A binder for this site had to solve two chemical problems at once: covering greasy leucine, phenylalanine and methionine side chains, and accommodating the charged groups and exposed backbone beside them. Burying nonpolar surface generally pays, but stripping water from a polar group is costly unless a new partner replaces it. The target was a DUF3261 domain-containing protein from Pseudomonadota, and the binder was a 63-residue miniprotein.

Target sequence: MKALTRLILLSALALAGCASAPHEAGCTALAPSLRYCLQALPAGQALAVNQLVEFTLPDRPDGERLVFAIDAHAAHMQIVALTPLGQKVFRITADHGTLTWDGPPAAEALGLQLPALIQLMSWPVDAVREGLGQDAELSTTAHGRTIRQGDAPPVLTTRQSDTDPTRGTIDAVFAPMDARIRVTRLEE

Starting binder: SYEDMSDEEKREYIKATIELAREYGYDKAADKLEEILKEGMLEAFEPYAPMLLFFIFLIIKNQ

Computed backbone of the complex, before any changes:
Amino acid sequence: MKALTRLILLSALALAGCASAPHEAGCTALAPSLRYCLQALPAGQALAVNQLVEFTLPDRPDGERLVFAIDAHAAHMQIVALTPLGQKVFRITADHGTLTWDGPPAAEALGLQLPALIQLMSWPVDAVREGLGQDAELSTTAHGRTIRQGDAPPVLTTRQSDTDPTRGTIDAVFAPMDARIRVTRLEE
Amino acid sequence: SYEDMSDEEKREYIKATIELAREYGYDKAADKLEEILKEGMLEAFEPYAPMLLFFIFLIIKNQ
């Protein structure tokens, strides 16, 4: 069985389990006993940005780079992922907790996790706390965020160059995978 | 979804993910997943899968 076929089947199994008992809409697991549920932006707020995102895993220290075009207002959020050369890789649309994936089936599992990670890094603090509920605590300063379950090591830590996390650069560590994520807002 | 799988289905899914990860040189990720499987911590797998599988997809696409 070709590797791409195995990857498609693994992604499909993650999504096609017993669908008659669906997840809470717009919620995804970030760690054992930690779920985050997508949040609307506050009334009157909108976000339309392009970001260069560099993802690094320990096995691949050179990392991968994508450009995300993000458009969000109220309970609607769209992410279009492009290669640095402008090829569309996927589109995710979240609308009142309903997710739509338009992209390679092999990568569809990312569609639940990526919107959550973007919100954890960049949504208003009160919205993020609401999405975490009682599963974790968000600590924040002018320079970053820490999401932690009790005395355990943080699940997500960010450092941001601007007090507005949608501007400048964010450096994040997502602990479940030892993933390093660098987000840089592009001017255009 | 993964959460709705039986424990045996979850173990088989993790084993398949480990095999794919090792094939594409993700040995550190595979080692972590083997630890999860050995310890029976099947709930820890769900946050791992999306980004790992996406990285593997990018490698396959670039071949």
């Amino acid at each position: 069985m070709k590797a791409l076929t195995r990857l498609i089947l693994l992604s499909a199994l993650a999504l096609a389990g017993c669908a008659s008992a669906p997840h809470e809409a717009g919620c995804t697991a970030l760690a054992p006993s930690l779920r985050y549920c997508l949040q609307a932006l506050p009334a009157g707020q909108a976000l339309a940005v392009n970001q260069l995102v560099e993802f690094t895993l320990p096995d691949r220290p050179d990392g991968e780079r994508l450009v995300f075009a993000i458009d969000a207002h109220a309970a609607h959020m769209q992410i279009v992922a492009l290669t640095p050369l402008g090829q569309k890789v996927f589109r995710i649309t979240a609308d009142h907790g309903t997710l739509t994936w338009d992209g390679p089936p092999a990568a569809e599992a990312l569609g639940l996790q990526l919107p959550a990670l973007i919100q954890l890094m960049s949504w208003p603090v009160d919205a993020v706390r609401e999405g975490l509920g009682q599963d974790a605590e968000l600590s924040t300063t002018a320079h970053g965020r820490t999401i932690r379950q009790g005395d355990a090591p943080p699940v997500l830590t960010t450092r941001q160059s601007d007090t507005d996390p949608t501007r400048g650069t964010i450096d994040a560590v997502f602990a479940p995978m030892d993933a390093r994520i660098r987000v840089t807002r592009l001017e255009e | 979804s993964y959460e709705d799988m039986s424990d045996e289905e979850k173990r088989e899914y993790i084993k398949a993910t480990i095999e794919l990860a090792r094939e594409y040189g993700y040995d550190k990720a595979a080692d972590k997943l083997e630890e999860i499987l050995k310890e029976g911590m099947l709930e820890a797998f769900e946050p791992y899968a999306p980004m790992l599988l996406f990285f593997i997809f990018l490698i396959i696409k670039n071949q």

All structures were predicted, and every gain or loss in binding came from a computer model's assessment of them, not from measurement. Each candidate was built on the template, meaning the best design so far, and compared with it. Changed residues always belong to the binder, and the partners they touch to the target.

The first candidate was Tyr2Phe + Phe55Ile + Ile60Glu. Tyr2, near the N-terminus, shared a backbone hydrogen bond with Ala14. In helix 3, Phe55 lay against the target's own Phe55, Leu57 and Glu64, while Ile60 met Ala3 and Leu4. The calculation disfavored this set. Positions 2 and 60 lost their steady contacts and Ile55 fell short of Glu64, so any of the three could have contributed.

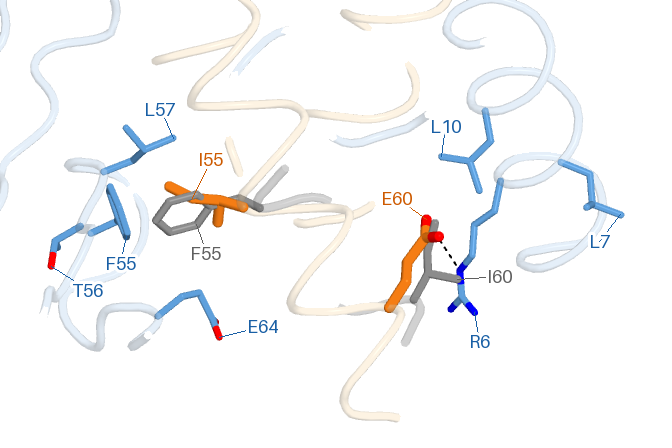
Phe55Ile and Ile60Glu near target Leu7, Phe55, Leu57 and Glu64, with old side chains gray, new ones orange and target residues blue. In every panel, a dashed line is a polar contact in that particular model; a bond that most other predictions lack is treated as absent in the text.

Phe55Tyr added just a hydroxyl to the ring that touched target Phe55, Leu57 and Glu64. It was expected to hurt badly. Tyrosine kept both hydrophobic partners and hydrogen-bonded to the Thr56 backbone, but left Glu64. Accommodating the hydroxyl may have drawn the ring out of its best position.

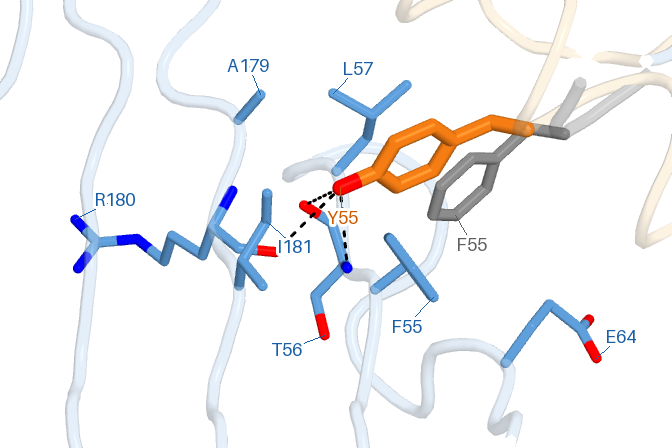
Phe55Tyr with target Phe55, Thr56, Leu57 and Glu64.

Met51Phe replaced a helix 3 side chain that rested on target Phe55, Leu57 and Ala179. This was disfavored. The ring touched Leu110 instead and the binder shifted, suggesting that a rigid aromatic could not follow the contour that flexible methionine had filled.

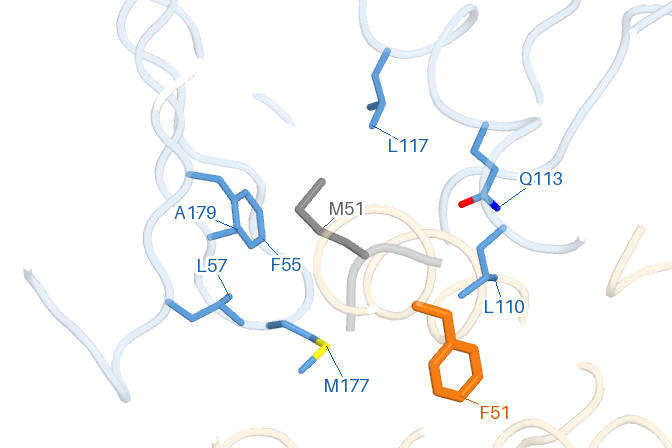
Met51Phe with target Phe55, Leu57, Leu110 and Ala179.

Tyr26Phe removed a hydroxyl in the loop between helices 1 and 2, where the tyrosine leaned on Asp59 and Arg60. The calculation favored it, and it became the template. Phenylalanine retained both partners and added Leu57, plausibly because an entirely nonpolar ring sat more comfortably beside leucine.

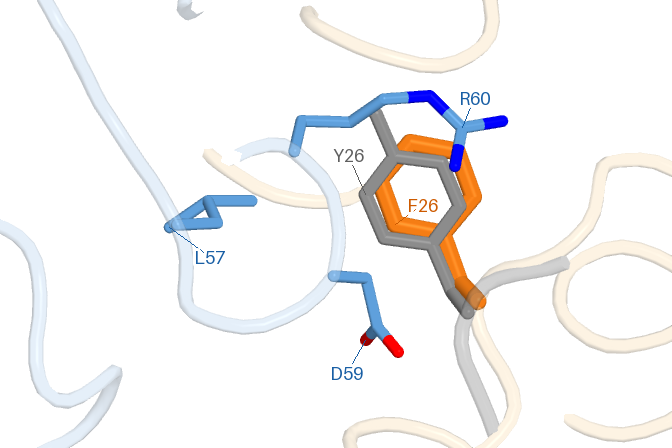
Tyr26Phe with target Leu57, Asp59 and Arg60.

Next came Glu23Gly + Phe26Gly + Phe55Ala + Ile60Val. Glu23 in helix 1 grazed Arg6, which Ile60 also touched, and Phe26 covered Leu57, Asp59 and Arg60. Binder Phe55 now spanned target Phe55, Thr56, Leu57, Arg60, Gly63 and Glu64. The candidate was strongly disfavored, and the model could not place it with confidence. Removing two interface rings while adding flexible glycines probably took away both surface and shape.

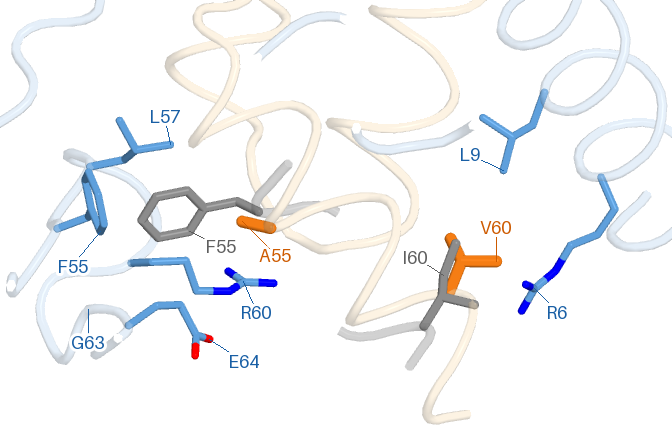
Phe55Ala and Ile60Val, overlaid on the template's pose, with target Arg6, Phe55, Leu57 and Glu64.

In Lys28Arg + Ala29Leu + Leu53Met + Phe55Asn, the first two positions lay in helix 2 and bonded to Asp59 through their backbones, with Lys28 also contacting Pro58 and Asp59. Leu53 brushed Ala106, and Phe55 filled its broad patch. A large loss of binding was predicted. The helix 2 contacts survived and Met53 found Leu10, but Asn55 held only Leu57, making this small polar residue the likeliest culprit.

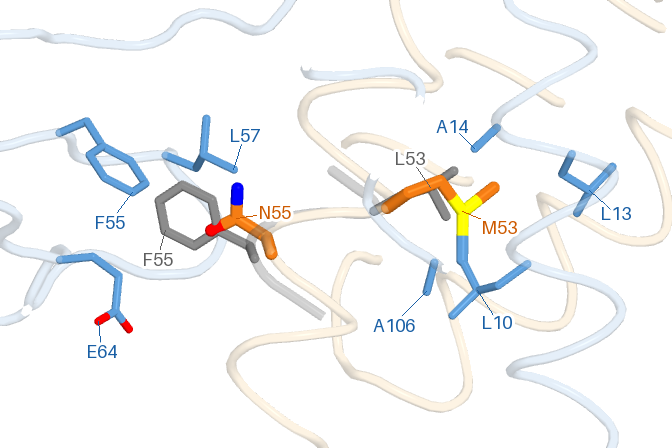
Phe55Asn and Leu53Met with target Leu10, Phe55, Leu57 and Ala106.

Phe55Lys put a positive charge in place of the ring stretching from target Phe55 to Glu64. The calculation was essentially indifferent, and the template stayed. Lysine lay along target Phe55, Thr56 and Leu57, hydrogen-bonded to that phenylalanine's backbone and formed a salt bridge with Glu64. Its long hydrocarbon stem and charged tip apparently made up for the missing ring.

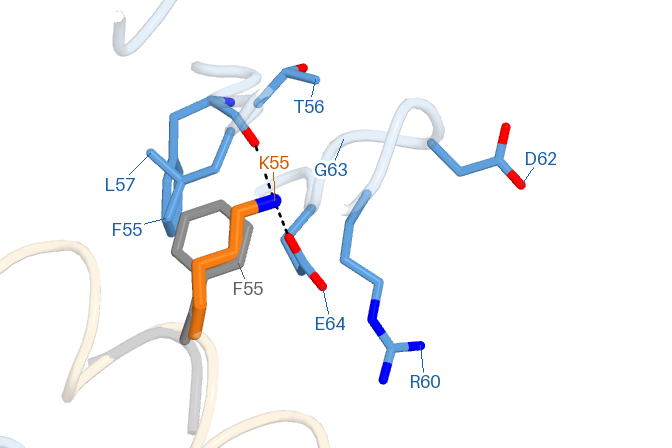
Phe55Lys with target Phe55, Thr56, Leu57 and Glu64.

Glu19Ile + Met51Gln + Phe55Leu altered a helix 1 residue with no steady partner and two helix 3 residues that both touched target Phe55. Together they were expected to hurt substantially. Ile19 remained unengaged, Gln51 turned to Gln113 and Met177, and Leu55 reached only target Phe55 and Leu57. Thinner coverage of that patch probably outweighed the hydrogen bond gained with Gln113.

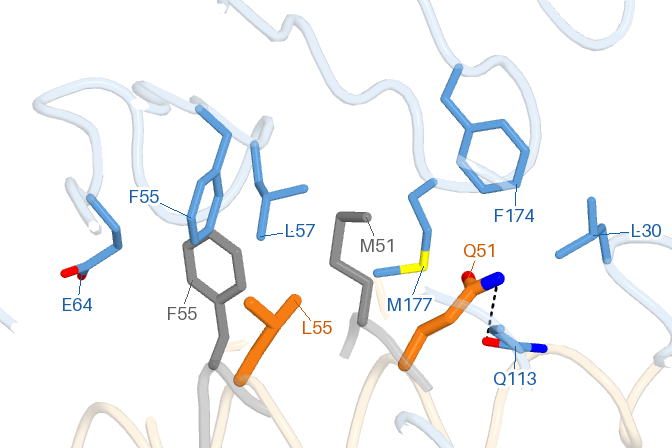
Phe55Leu and Met51Gln with target Phe55, Leu57, Gln113 and Met177.

Lys28Tyr changed the helix 2 residue that lay on Pro58 and Asp59. It was favored and carried forward. Tyrosine preserved the Pro58 contact and the backbone bond to Asp59, and also touched and hydrogen-bonded to Asp178. A ring suits proline's flat face, and this polar-tipped one seemed to link two separate stretches of the target.

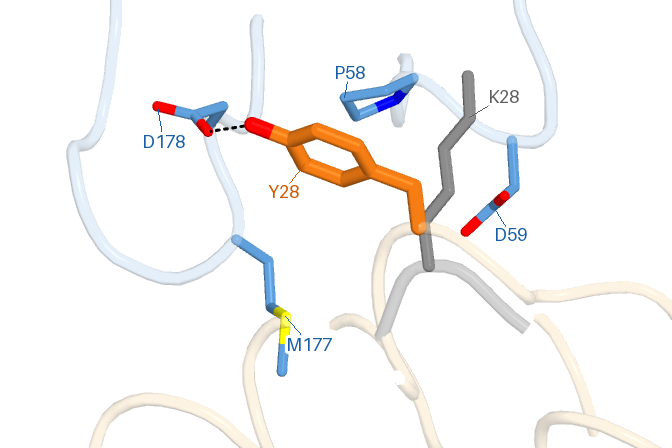
Lys28Tyr with target Pro58, Asp59 and Asp178.

Tyr13Val + Thr17Val + Pro50Val + Phe54Met involved two helices. In helix 1, Tyr13 covered Leu10 and Ala14, and Thr17 skimmed Leu10. In helix 3, Pro50 met Ala109, Leu110 and Gln113, and Phe54 met Leu66, Ala107 and Leu110. The calculation disfavored this heavily. Neither helix 1 valine made steady contact, Val50 lost Ala109, and Met54 traded Leu66 and Ala107 for target Phe55. Staying hydrophobic was apparently no substitute for matching shape.

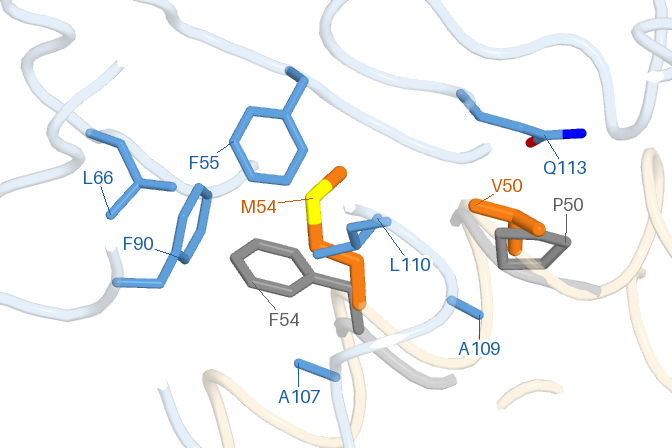
Phe54Met and Pro50Val with target Leu66, Ala107, Ala109 and Leu110.

The following candidate was Ala29Met + Leu33Ala + Tyr48Val + Phe57Tyr. The first three positions all touched Met177, with Ala29 also bonded to Asp59 and Tyr48 against Pro176. Phe57, in helix 3, sat among Leu7, Pro104, Ala106 and Ala107. The set was expected to help and became the template. Met29 and Val48 kept their predecessors' partners, Ala33 withdrew, and Tyr57 touched Leu4, Pro104 and Ala106. These contacts did not explain the gain, and no single change could be credited.

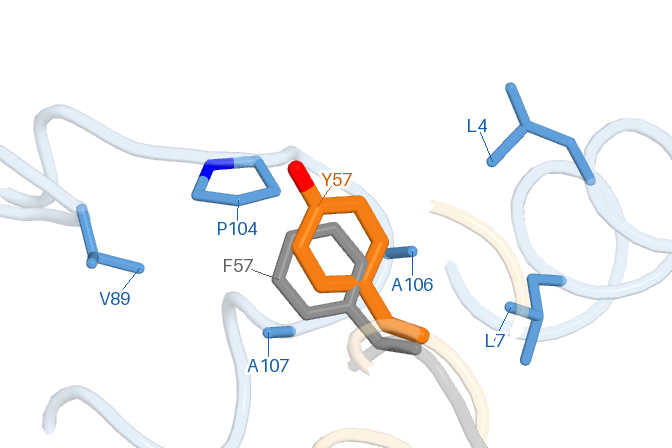
Phe57Tyr with target Leu4, Leu7, Pro104 and Ala106.

Ala16Glu + Met29Tyr + Ile59Ser took one residue from each helix. Ala16 touched Leu10, Met29 met Asp59 and Met177, and Ile59 only just reached Arg60. The calculation favored the combination, which was adopted. Glu16 stayed on Leu10, and Ser59 hydrogen-bonded to Arg60. Tyr29 spread over Leu57, Pro58, Asp59 and Met177 and bonded to the Met177 backbone. That bridge was an attractive explanation, although it was never tested alone.

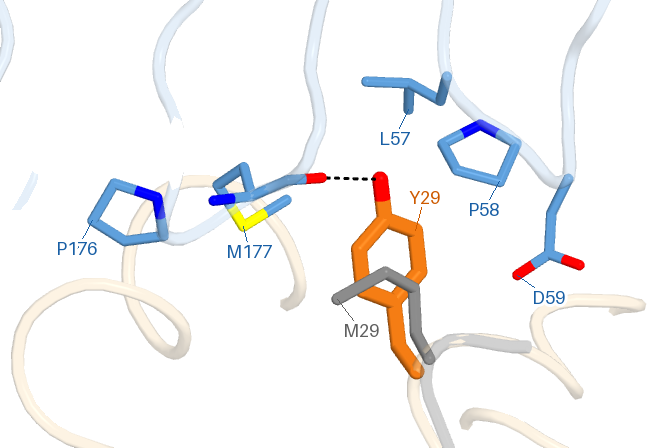
Met29Tyr with target Leu57, Pro58, Asp59 and Met177.

In Glu9Val + Met51Tyr + Phe55Ile + Ile60Phe, Glu9 lay lightly against Leu13, Ala16 and Gly17. Met51 touched target Phe55, Phe174 and Met177, binder Phe55 reached across to Glu64, and Ile60 met Ala3 and Leu7. This was expected to hurt greatly. The binder shifted, Val9 merely grazed Leu13, Ile55 lost Glu64 and Phe60 found no steady partner. Tyr51 moved toward Leu110, as phenylalanine had, again suggesting a poor fit for rings there.

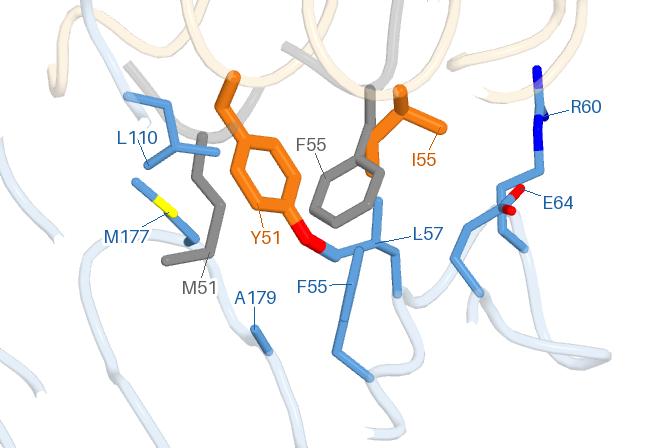
Met51Tyr and Phe55Ile with target Phe55, Leu57, Leu110 and Met177.

Glu3Trp + Glu9Gln + Ala44Ile + Tyr57Leu replaced a salt bridge partner of Arg35, the loosely engaged Glu9, a helix 3 alanine brushing Pro32, and the ring between Leu7 and Pro104. It was disfavored by a wide margin. Ile44 settled on Pro32, but positions 3 and 9 disengaged and Leu57 of the binder kept only Pro104. The lost charge pair and weaker hold on the target's N-terminal helix may both have mattered.

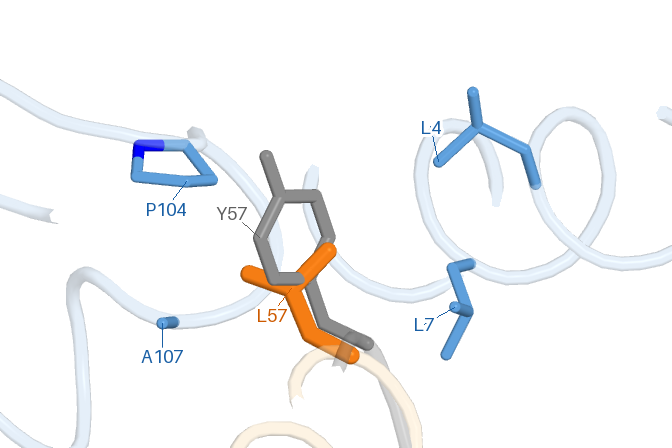
Tyr57Leu with target Leu4, Leu7 and Pro104.

Leu52Asp + Leu53Val + Ser59Glu fell entirely within helix 3, where Leu52 skimmed Met177, Leu53 touched Ala106 and Ser59 bonded to Arg60. The calculation strongly disfavored it and gave no reliable binding arrangement. Aspartate and valine are poorer helix formers than leucine, and a new charge beside hydrophobic surface may have compounded the damage.

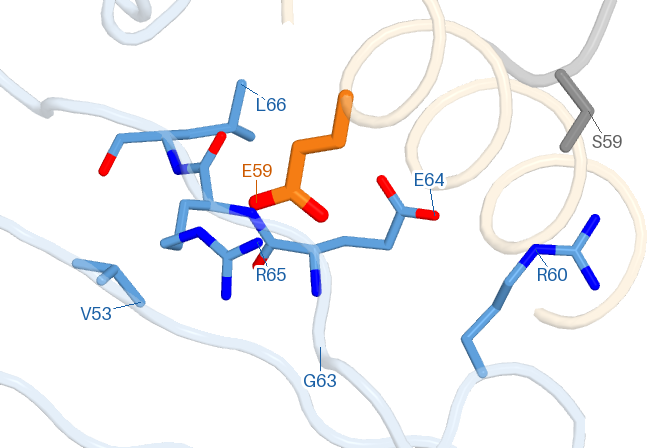
Ser59Glu, overlaid on the template's pose, with target Arg60, Gly63 and Glu64.

Met5Phe changed a residue in the N-terminal loop that rested on Ala14. It was expected neither to help nor to hurt appreciably, and was not kept. The ring touched Leu13 instead, apparently exchanging one peripheral contact for an equivalent one.

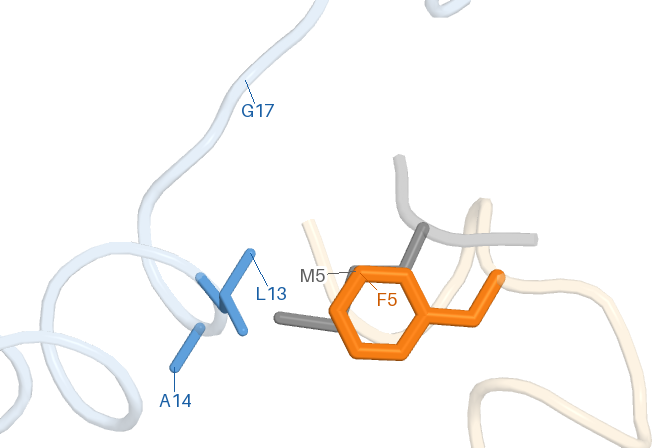
Met5Phe with target Leu13, Ala14 and Gly17.

Glu9Arg + Leu20Gln + Tyr57Phe changed the lightly touching Glu9, a helix 1 leucine on Arg6 and Leu7, and the tyrosine on Leu7 and Pro104. Predicted binding was about level, so the template remained. Arg9 and Gln20 had no steady partners, and Phe57 retained only Pro104. Shedding these contacts at little cost suggested that this edge was forgiving.

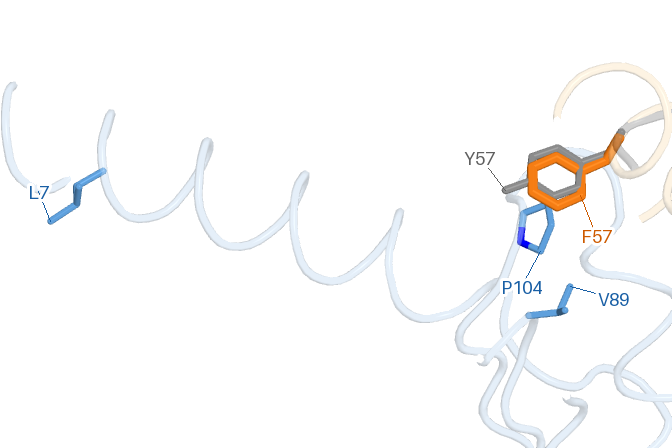
Tyr57Phe with target Leu7, Val89 and Pro104.

Glu9Leu + Leu20Tyr + Pro47Gln + Tyr57Trp revisited those three positions and added Pro47, which touched Leu30, Ala31 and Pro176 and bonded through its backbone to Gln113. The calculation disfavored it. Leu9 grazed Leu13, Gln47 kept proline's partners, Trp57 added Val89, and Tyr20 made extensive contacts from Ala3 to Leu10. Binder Lys32 did lose its bond to the Pro176 backbone, but the contacts offered no clear explanation.

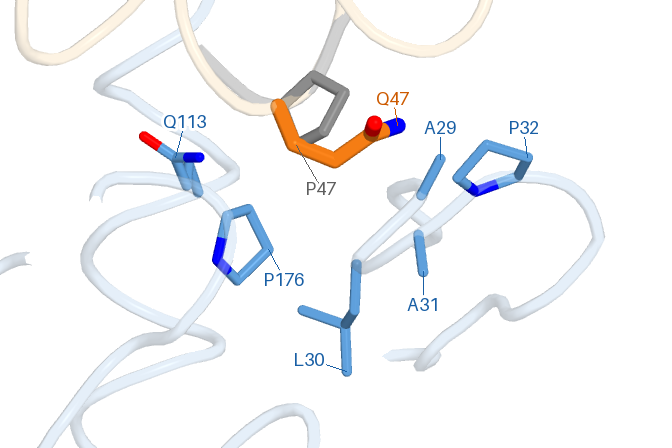
Pro47Gln with target Leu30, Ala31, Gln113 and Pro176.

The best design overall was therefore the template established by Ala16Glu + Met29Tyr + Ile59Ser. Relative to the start, it carried Ala16Glu + Tyr26Phe + Lys28Tyr + Ala29Tyr + Leu33Ala + Tyr48Val + Phe57Tyr + Ile59Ser. The calculation favored it greatly over the starting binder and modelled its interface with confidence.

Final binder: SYEDMSDEEKREYIKETIELAREYGFDYYADKAEEILKEGMLEAFEPVAPMLLFFIYLSIKNQ

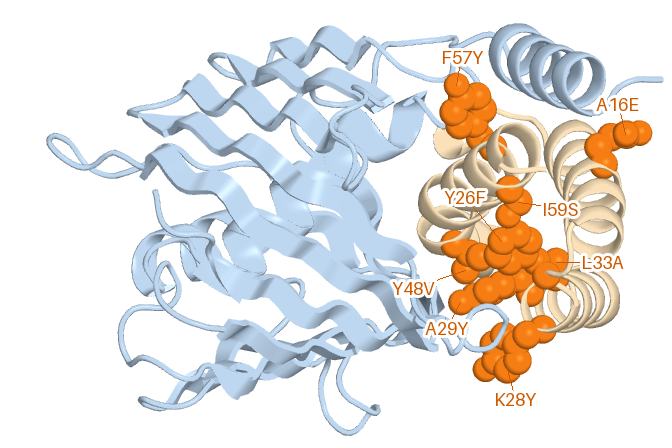
The final complex, with the target pale blue, the binder pale orange and side chains that differ from the start as orange spheres.

The predictions favored a nonpolar helix 3 face built on binder Pro47, Pro50, Met51, Phe54 and Phe55, although the two prolines and Phe54 were only changed in groups. Position 51 did best as flexible methionine. Position 55 seemed to need a side chain covering target Phe55 and Leu57 while reaching Glu64, which phenylalanine and lysine both did. Around target Pro58 and Asp59, the calculation preferred aromatics: phenylalanine at binder position 26, and tyrosines at 28 and, less certainly, 29, hydrogen-bonding to Asp178 and the Met177 backbone. Binder positions 5 and 20 appeared more tolerant. The predictions argued against rings at 51, against tyrosine or shorter side chains at 55, and against combinations that stripped interface aromatics or put acids into the hydrophobic stretch of helix 3.